Interviewer: The target is a phage protein from Acetobacteraceae: MTTPAVWSDAWTRATAAAQAGGTRVLDQAAQNPDVPTGPFWVMETTSGTSDRAGAGDPVNVEDGTIWLHLMVPRGTGSLPALTSRKAMSNAFRAATGLPEGLAYHEHSFDPPDLNQTGNRIRFSLGIDYQYQDILT

The starting minibinder is: SVPDRIRREAQRILRRALREDSMREKADFFDREARRLLNEYERENPGMFWMLHGDPKHNVFSITLFMADGSRHAFRFQL

Predicted complex (target, then binder):
Amino acid sequence: MTTPAVWSDAWTRATAAAQAGGTRVLDQAAQNPDVPTGPFWVMETTSGTSDRAGAGDPVNVEDGTIWLHLMVPRGTGSLPALTSRKAMSNAFRAATGLPEGLAYHEHSFDPPDLNQTGNRIRFSLGIDYQYQDILT
Amino acid sequence: SVPDRIRREAQRILRRALREDSMREKADFFDREARRLLNEYERENPGMFWMLHGDPKHNVFSITLFMADGSRHAFRFQL
Repeated sequence: MTTPAVWSDAWTRATAAAQAGGTRVLDQAAQNPDVPTGPFWVMETTSGTSDRAGAGDPVNVEDGTIWLHLMVPRGTGSLPALTSRKAMSNAFRAATGLPEGLAYHEHSFDPPDLNQTGNRIRFSLGIDYQYQDILT
Repeated sequence: SVPDRIRREAQRILRRALREDSMREKADFFDREARRLLNEYERENPGMFWMLHGDPKHNVFSITLFMADGSRHAFRFQL
């Protein structure tokens, strides 16, 4: 699945951007915190791996997507959610100091999902990445 | 447990979805039936939140459950 270095970089950037906007990012898999009553983010990742075998050193190429799901109460209104999602996207576009072999590229902005849990709407951001890891 | 029952029922939905002819039809079936399942459990389990997301690039659905006791559960369903 997603390489730890990729996950850690994305987590650091996402949590910093969310904190700047007064929100939290929840780890999809492992944490037992209370769910916030206001807006919050959920981060998840998907990935596929392919080798690029050749004459040089073996390279494992990981292509994937960082999904950042903004969950907002229905009464929040679309503009604040869209603004917050754009700010998260910009934080990744402005990223510097990336780990060696990591690149973020296309951003996908899903239409709002109005039929999620109870009183919440999901605004999802997908950030595509490629990670080149030299196999040793 | 409630998360375990949801996982099992969603897995049954996946098996039914895989009988559809195209990837689009498989995804539409899973999305529809999983939402129905999750809405039923939400009504019966106050304080449970859920998130369903389909990733069309990887043909995978994820279900995330936020339980009233603070626990979180994540399940993935590959089409």

Every structure, gain, loss and neutral result here is computed rather than measured.

Classify the effect of R35N, in the binder's second helix, on binding.

Designer: Predicted to decrease. Arginine forms a salt bridge with target D113 and hydrogen-bonds to the N115 backbone. The shorter, neutral asparagine holds no lasting contact.

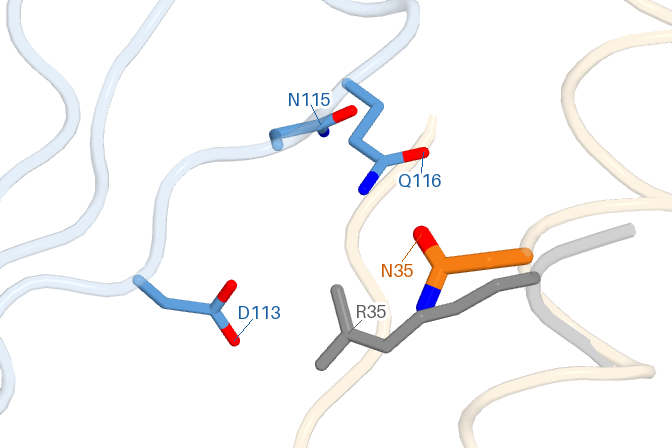
R35N beside target D113, N115 and Q116, with the old side chain gray, the new orange and target residues blue. Each close-up shows one of several predicted models, with close polar atoms joined by dashes; the description keeps to bonds found in a majority of the models.

Interviewer: What does M48H/V60T/S62V do to affinity?

Designer: Lowers it, as modelled. In strand 2, valine rests against target E44 but cannot reproduce serine's hydrogen bond. That may explain the loss, though the two peripheral substitutions could contribute.

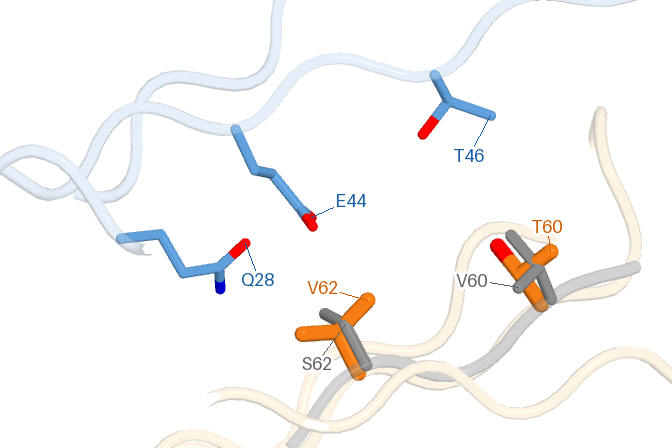
S62V and V60T with target Q28, E44 and T46.

Interviewer: Characterise the effect of H53D, in strand 1.

Designer: Very unfavourable: predicted binding suffers badly. Histidine lies against target W67, H69 and R122 and hydrogen-bonds to D110. The candidate cannot be placed reliably, but aspartate plausibly sacrifices ring packing and repels D110.

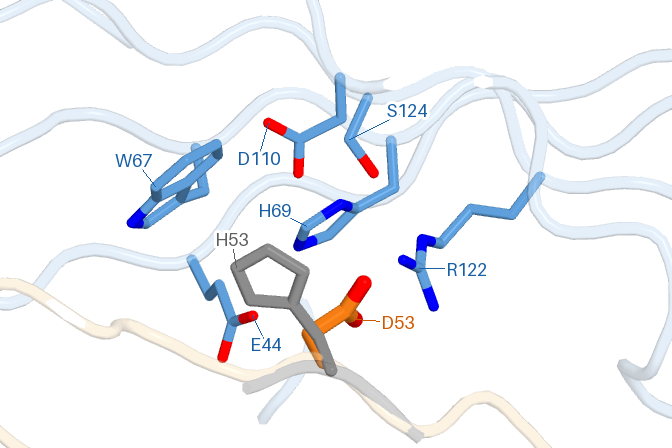
H53D overlaid on the parent's pose, with target W67, H69, D110 and R122.

Interviewer: With D55N, further along that strand, would binding get stronger?

Designer: No, it is predicted to weaken. Asparagine keeps the hydrogen bond to target T46 but loses the one to W67, suggesting that a carboxylate is the better acceptor here.

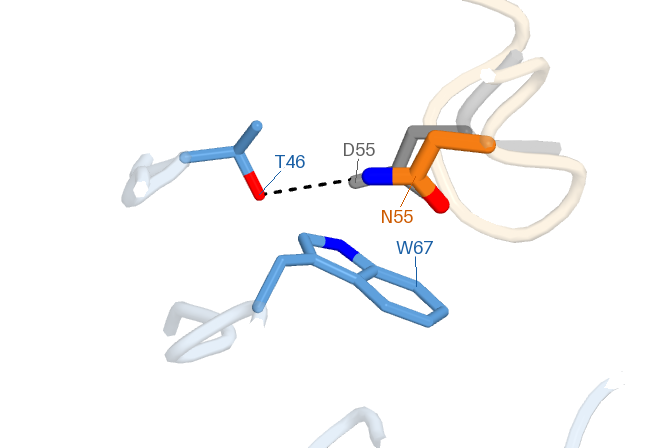
D55N with target T46 and W67.

Interviewer: What's the likely effect of F49Y/W50H/H58F?

Designer: A predicted gain, making this the parent. The binder's loop histidine reaches only target T46, whereas phenylalanine also covers S47, G48, D63 and G64. Glycines leave backbone exposed, which can suit a flat ring. In strand 1, Y49 trades target V35 for G118, and H50 loses tryptophan's hold on target Q116 and T117. The broader loop packing may drive the gain, but no candidate isolates it.

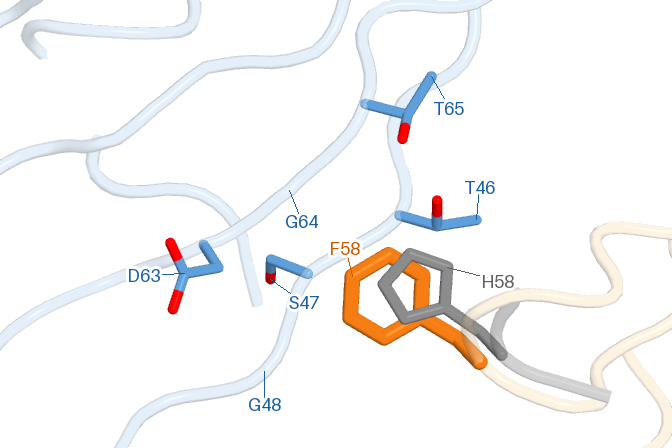
H58F with target T46, S47, G48, D63 and G64.

Interviewer: Is binding increased, decreased or unchanged by R35H/H50N/S62R?

Designer: Greatly decreased, in the prediction. H35 exchanges the salt bridge to target D113 for a hydrogen bond, and N50 stays marginal. R62 gains a salt bridge to target E44 but loses serine's bond to Q28, while binder F58 covers less surface. The new charge pair apparently cannot offset these changes.

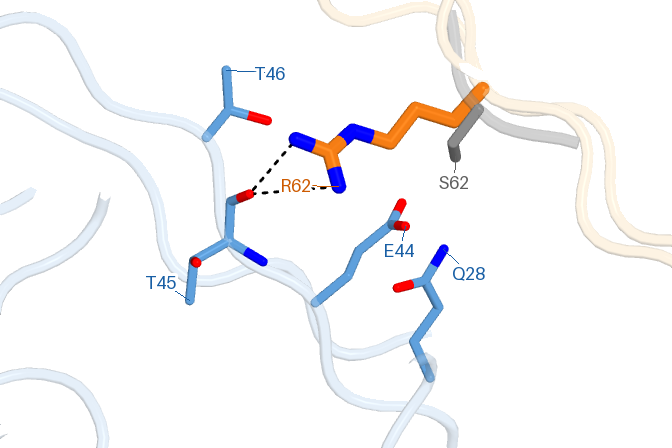
S62R with target Q28, E44 and T45.

Interviewer: What does N39I/Y49F/F58I do to affinity?

Designer: Lowers the computed affinity. I58 retains only target T46, consistent with that patch favouring a ring. However, F49 also leaves target T117 and G118 for F40, and I39 in helix 2 has no stable partner, so the blame may be shared.

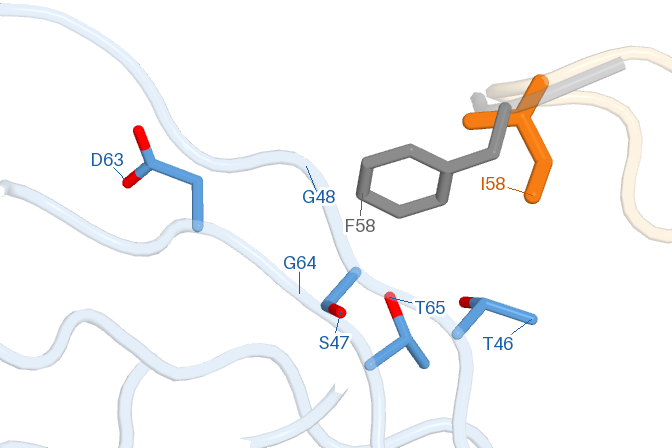
F58I with target T46, S47, G48, D63 and G64.

Interviewer: Characterise G70M, in strand 3.

Designer: Favourable: predicted binding improves, and this becomes the parent. Glycine only grazes target N32 and P33, while methionine reaches V35, probably adding useful hydrophobic contact. Binder H50 also gains a backbone hydrogen bond with target Q116.

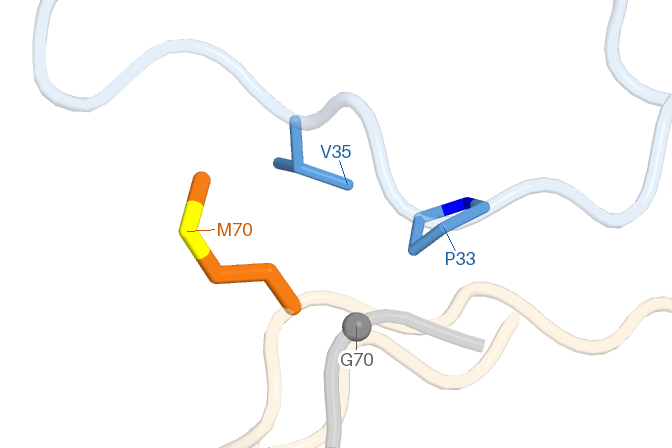
G70M with target P33 and V35.

Interviewer: If the binder carried F58N/A74Q/R76Q, would binding strengthen?

Designer: No, it is expected to weaken sharply, with no dependable bound structure. The candidate removes the loop's ring, a small strand 3 residue against target Q28, and R76's salt bridge to target E44. Any of these could matter.

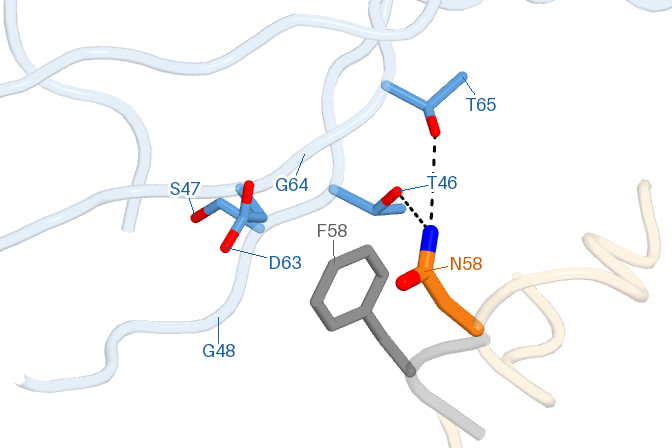
F58N with target T46, S47, G48 and G64.

Interviewer: What's the likely effect of E42K, in helix 2?

Designer: A large predicted loss. Lysine still touches target T117 but lacks glutamate's hydrogen bond, and binder M51 loses contact with target V42. This candidate alone cannot separate the missing bond from the charge reversal.

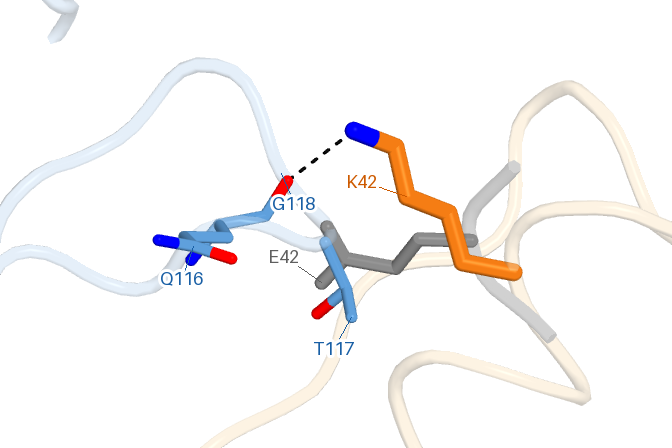
E42K with target Q116, T117 and G118.

Interviewer: Classify the effect of R35E/R72K/A74K.

Designer: Predicted binding is greatly decreased, and the binder's placement is uncertain. E35 would put an acid beside target D113, while the lysines alter strand 3 where it meets target L26 and Q28. Repulsion is plausible but not isolated.

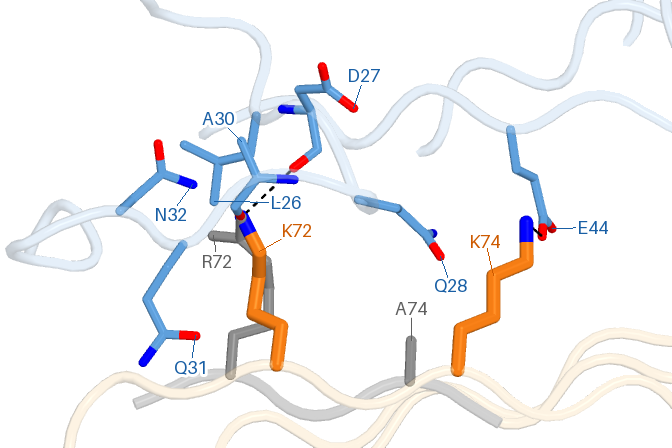
R72K and A74K with target L26, Q28 and A30.

Interviewer: What does R72M do to affinity?

Designer: Raises it in the model, so it is carried forward. Arginine contacts target L26 and hydrogen-bonds to the A30 backbone. Methionine nestles among L26, Q28, P33 and V35, a largely nonpolar patch that probably prefers an uncharged chain. Nearby, binder M70 exchanges its packing against target V35 for a hydrogen bond between their backbones.

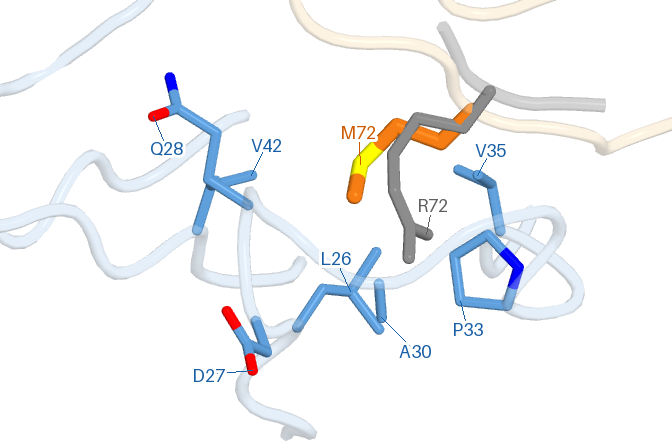
R72M with target L26, Q28, P33 and V35.

Interviewer: Characterise M72L at the same position.

Designer: Strongly unfavourable for predicted binding. Leucine is also hydrophobic, so methionine's longer, unbranched shape may be what fits this patch. Without a trustworthy pose, the contacts cannot settle it.

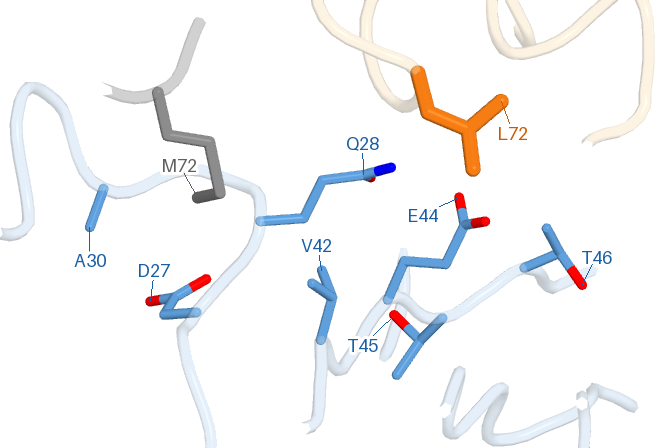
M72L overlaid on the parent's pose, with target D27, Q28, A30 and V42.

Interviewer: Would M51S/L52N/A74V make binding stronger?

Designer: No, modelled binding weakens. In strand 1, methionine touches target V42, H69, M71 and R122, whereas serine only hydrogen-bonds to R122. The other two positions keep their contacts, making lost methionine packing the likeliest cause.

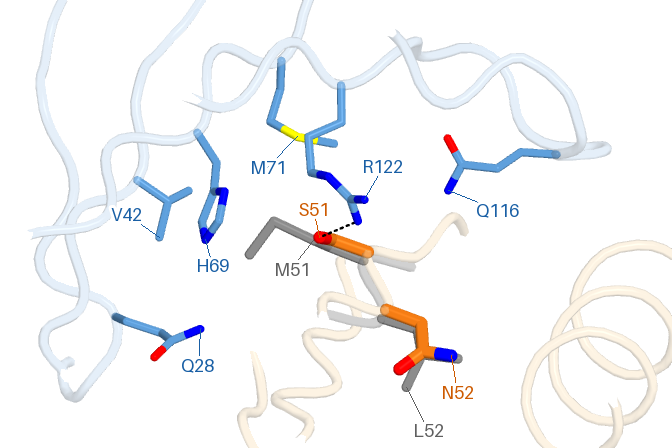
M51S and L52N with target V42, H69, M71 and R122.

Interviewer: What's the likely effect of F58Y?

Designer: No real change is predicted, so the parent stays. Tyrosine covers much the same patch and adds hydrogen bonds to the target backbone at D63 and G64. These may merely repay the cost of taking its hydroxyl out of water.

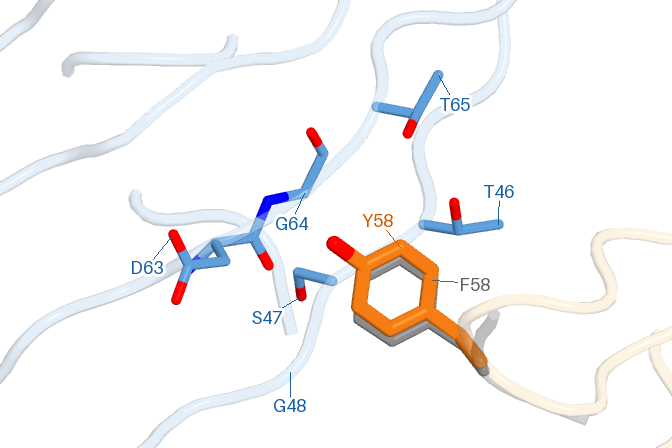
F58Y with target T46, D63 and G64.

Interviewer: Classify the effect of E42I.

Designer: Essentially unchanged in the prediction, and not carried forward. Isoleucine replaces hydrogen bonds to target T117 and G118 with packing against T117. Since those bonds seem replaceable, lysine's positive charge becomes the likelier problem in E42K.

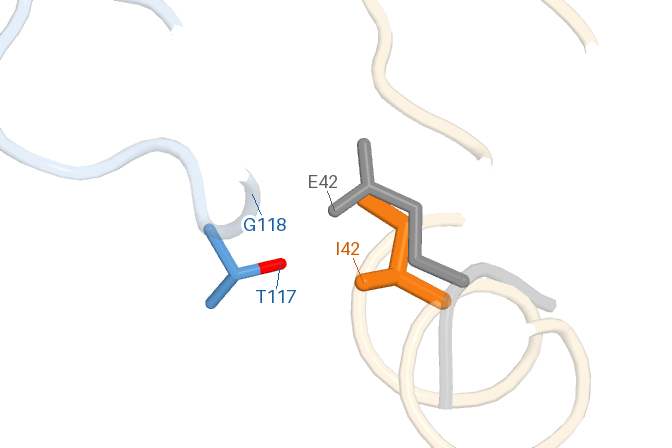
E42I with target T117 and G118.

Interviewer: What does D55H do to affinity?

Designer: Lowers predicted affinity steeply, leaving no convincing pose. Aspartate hydrogen-bonds to both target T46 and W67. Together with D55N, this suggests that the site prefers a compact, negatively charged acceptor.

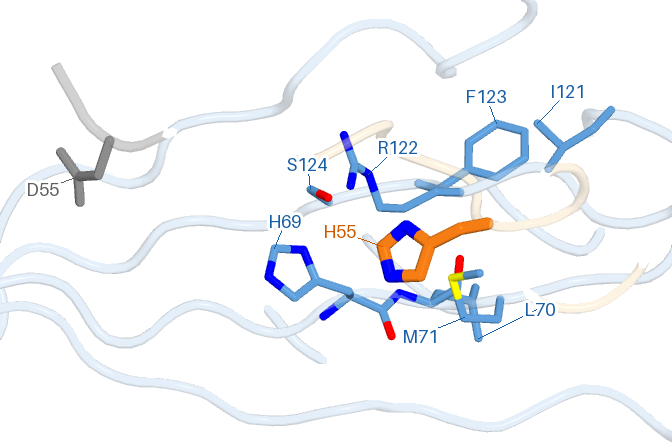
D55H overlaid on the parent's pose, with target H69, M71 and R122.

Interviewer: Characterise Y49F/M51A/S71G.

Designer: Very unfavourable: computed binding suffers heavily, and the bound arrangement is unclear. The candidate removes the hydroxyl from a tyrosine that hydrogen-bonds to target R120, a serine touching target N32, and most of binder M51's side chain. This again hints that M51 matters, without isolating it.

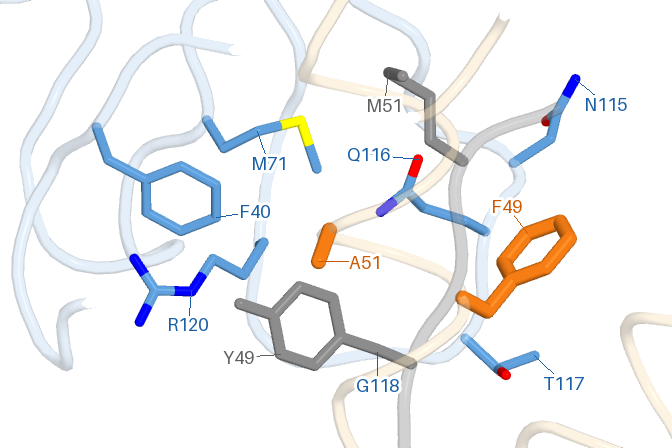
M51A and Y49F overlaid on the parent's pose, with target F40, M71 and R120.

Interviewer: Which design is best overall?

Designer: The one carrying F49Y/W50H/H58F/G70M/R72M, predicted to bind far better than the start and with a confidently modelled interface: SVPDRIRREAQRILRRALREDSMREKADFFDREARRLLNEYERENPGMYHMLHGDPKFNVFSITLFMADMSMHAFRFQL

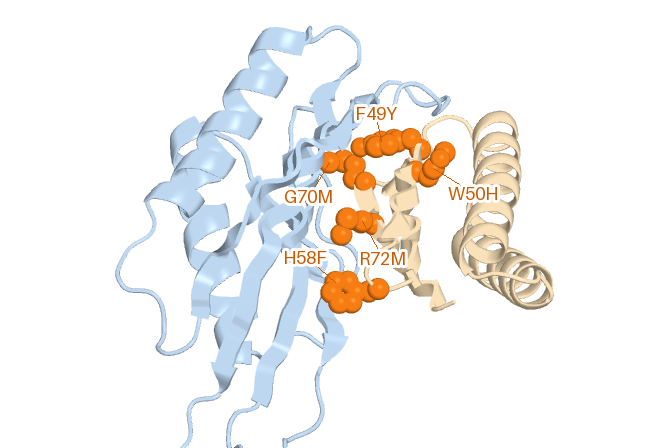
The final complex, with the target pale blue, the binder pale orange and substituted side chains as orange spheres.

Interviewer: What does this target want from a binder?

Designer: The predictions favour methionine at binder positions 70 and 72, beside target V35, and phenylalanine or tyrosine at 58, over target G48 and G64. Along strand 1, they favour H53 against target W67 and H69, D55 bonding to target T46 and W67, and probably M51 against target V42 and M71.

Among polar contacts, they favour binder R35 paired with target D113 and, less certainly, binder S62 and R76 engaging target E44. Position 42 accepts glutamate or isoleucine.

They argue against lysine at 42, aspartate at 53 and histidine at 55. Even conservative substitutions need care, since both D55N and M72L reduce predicted binding.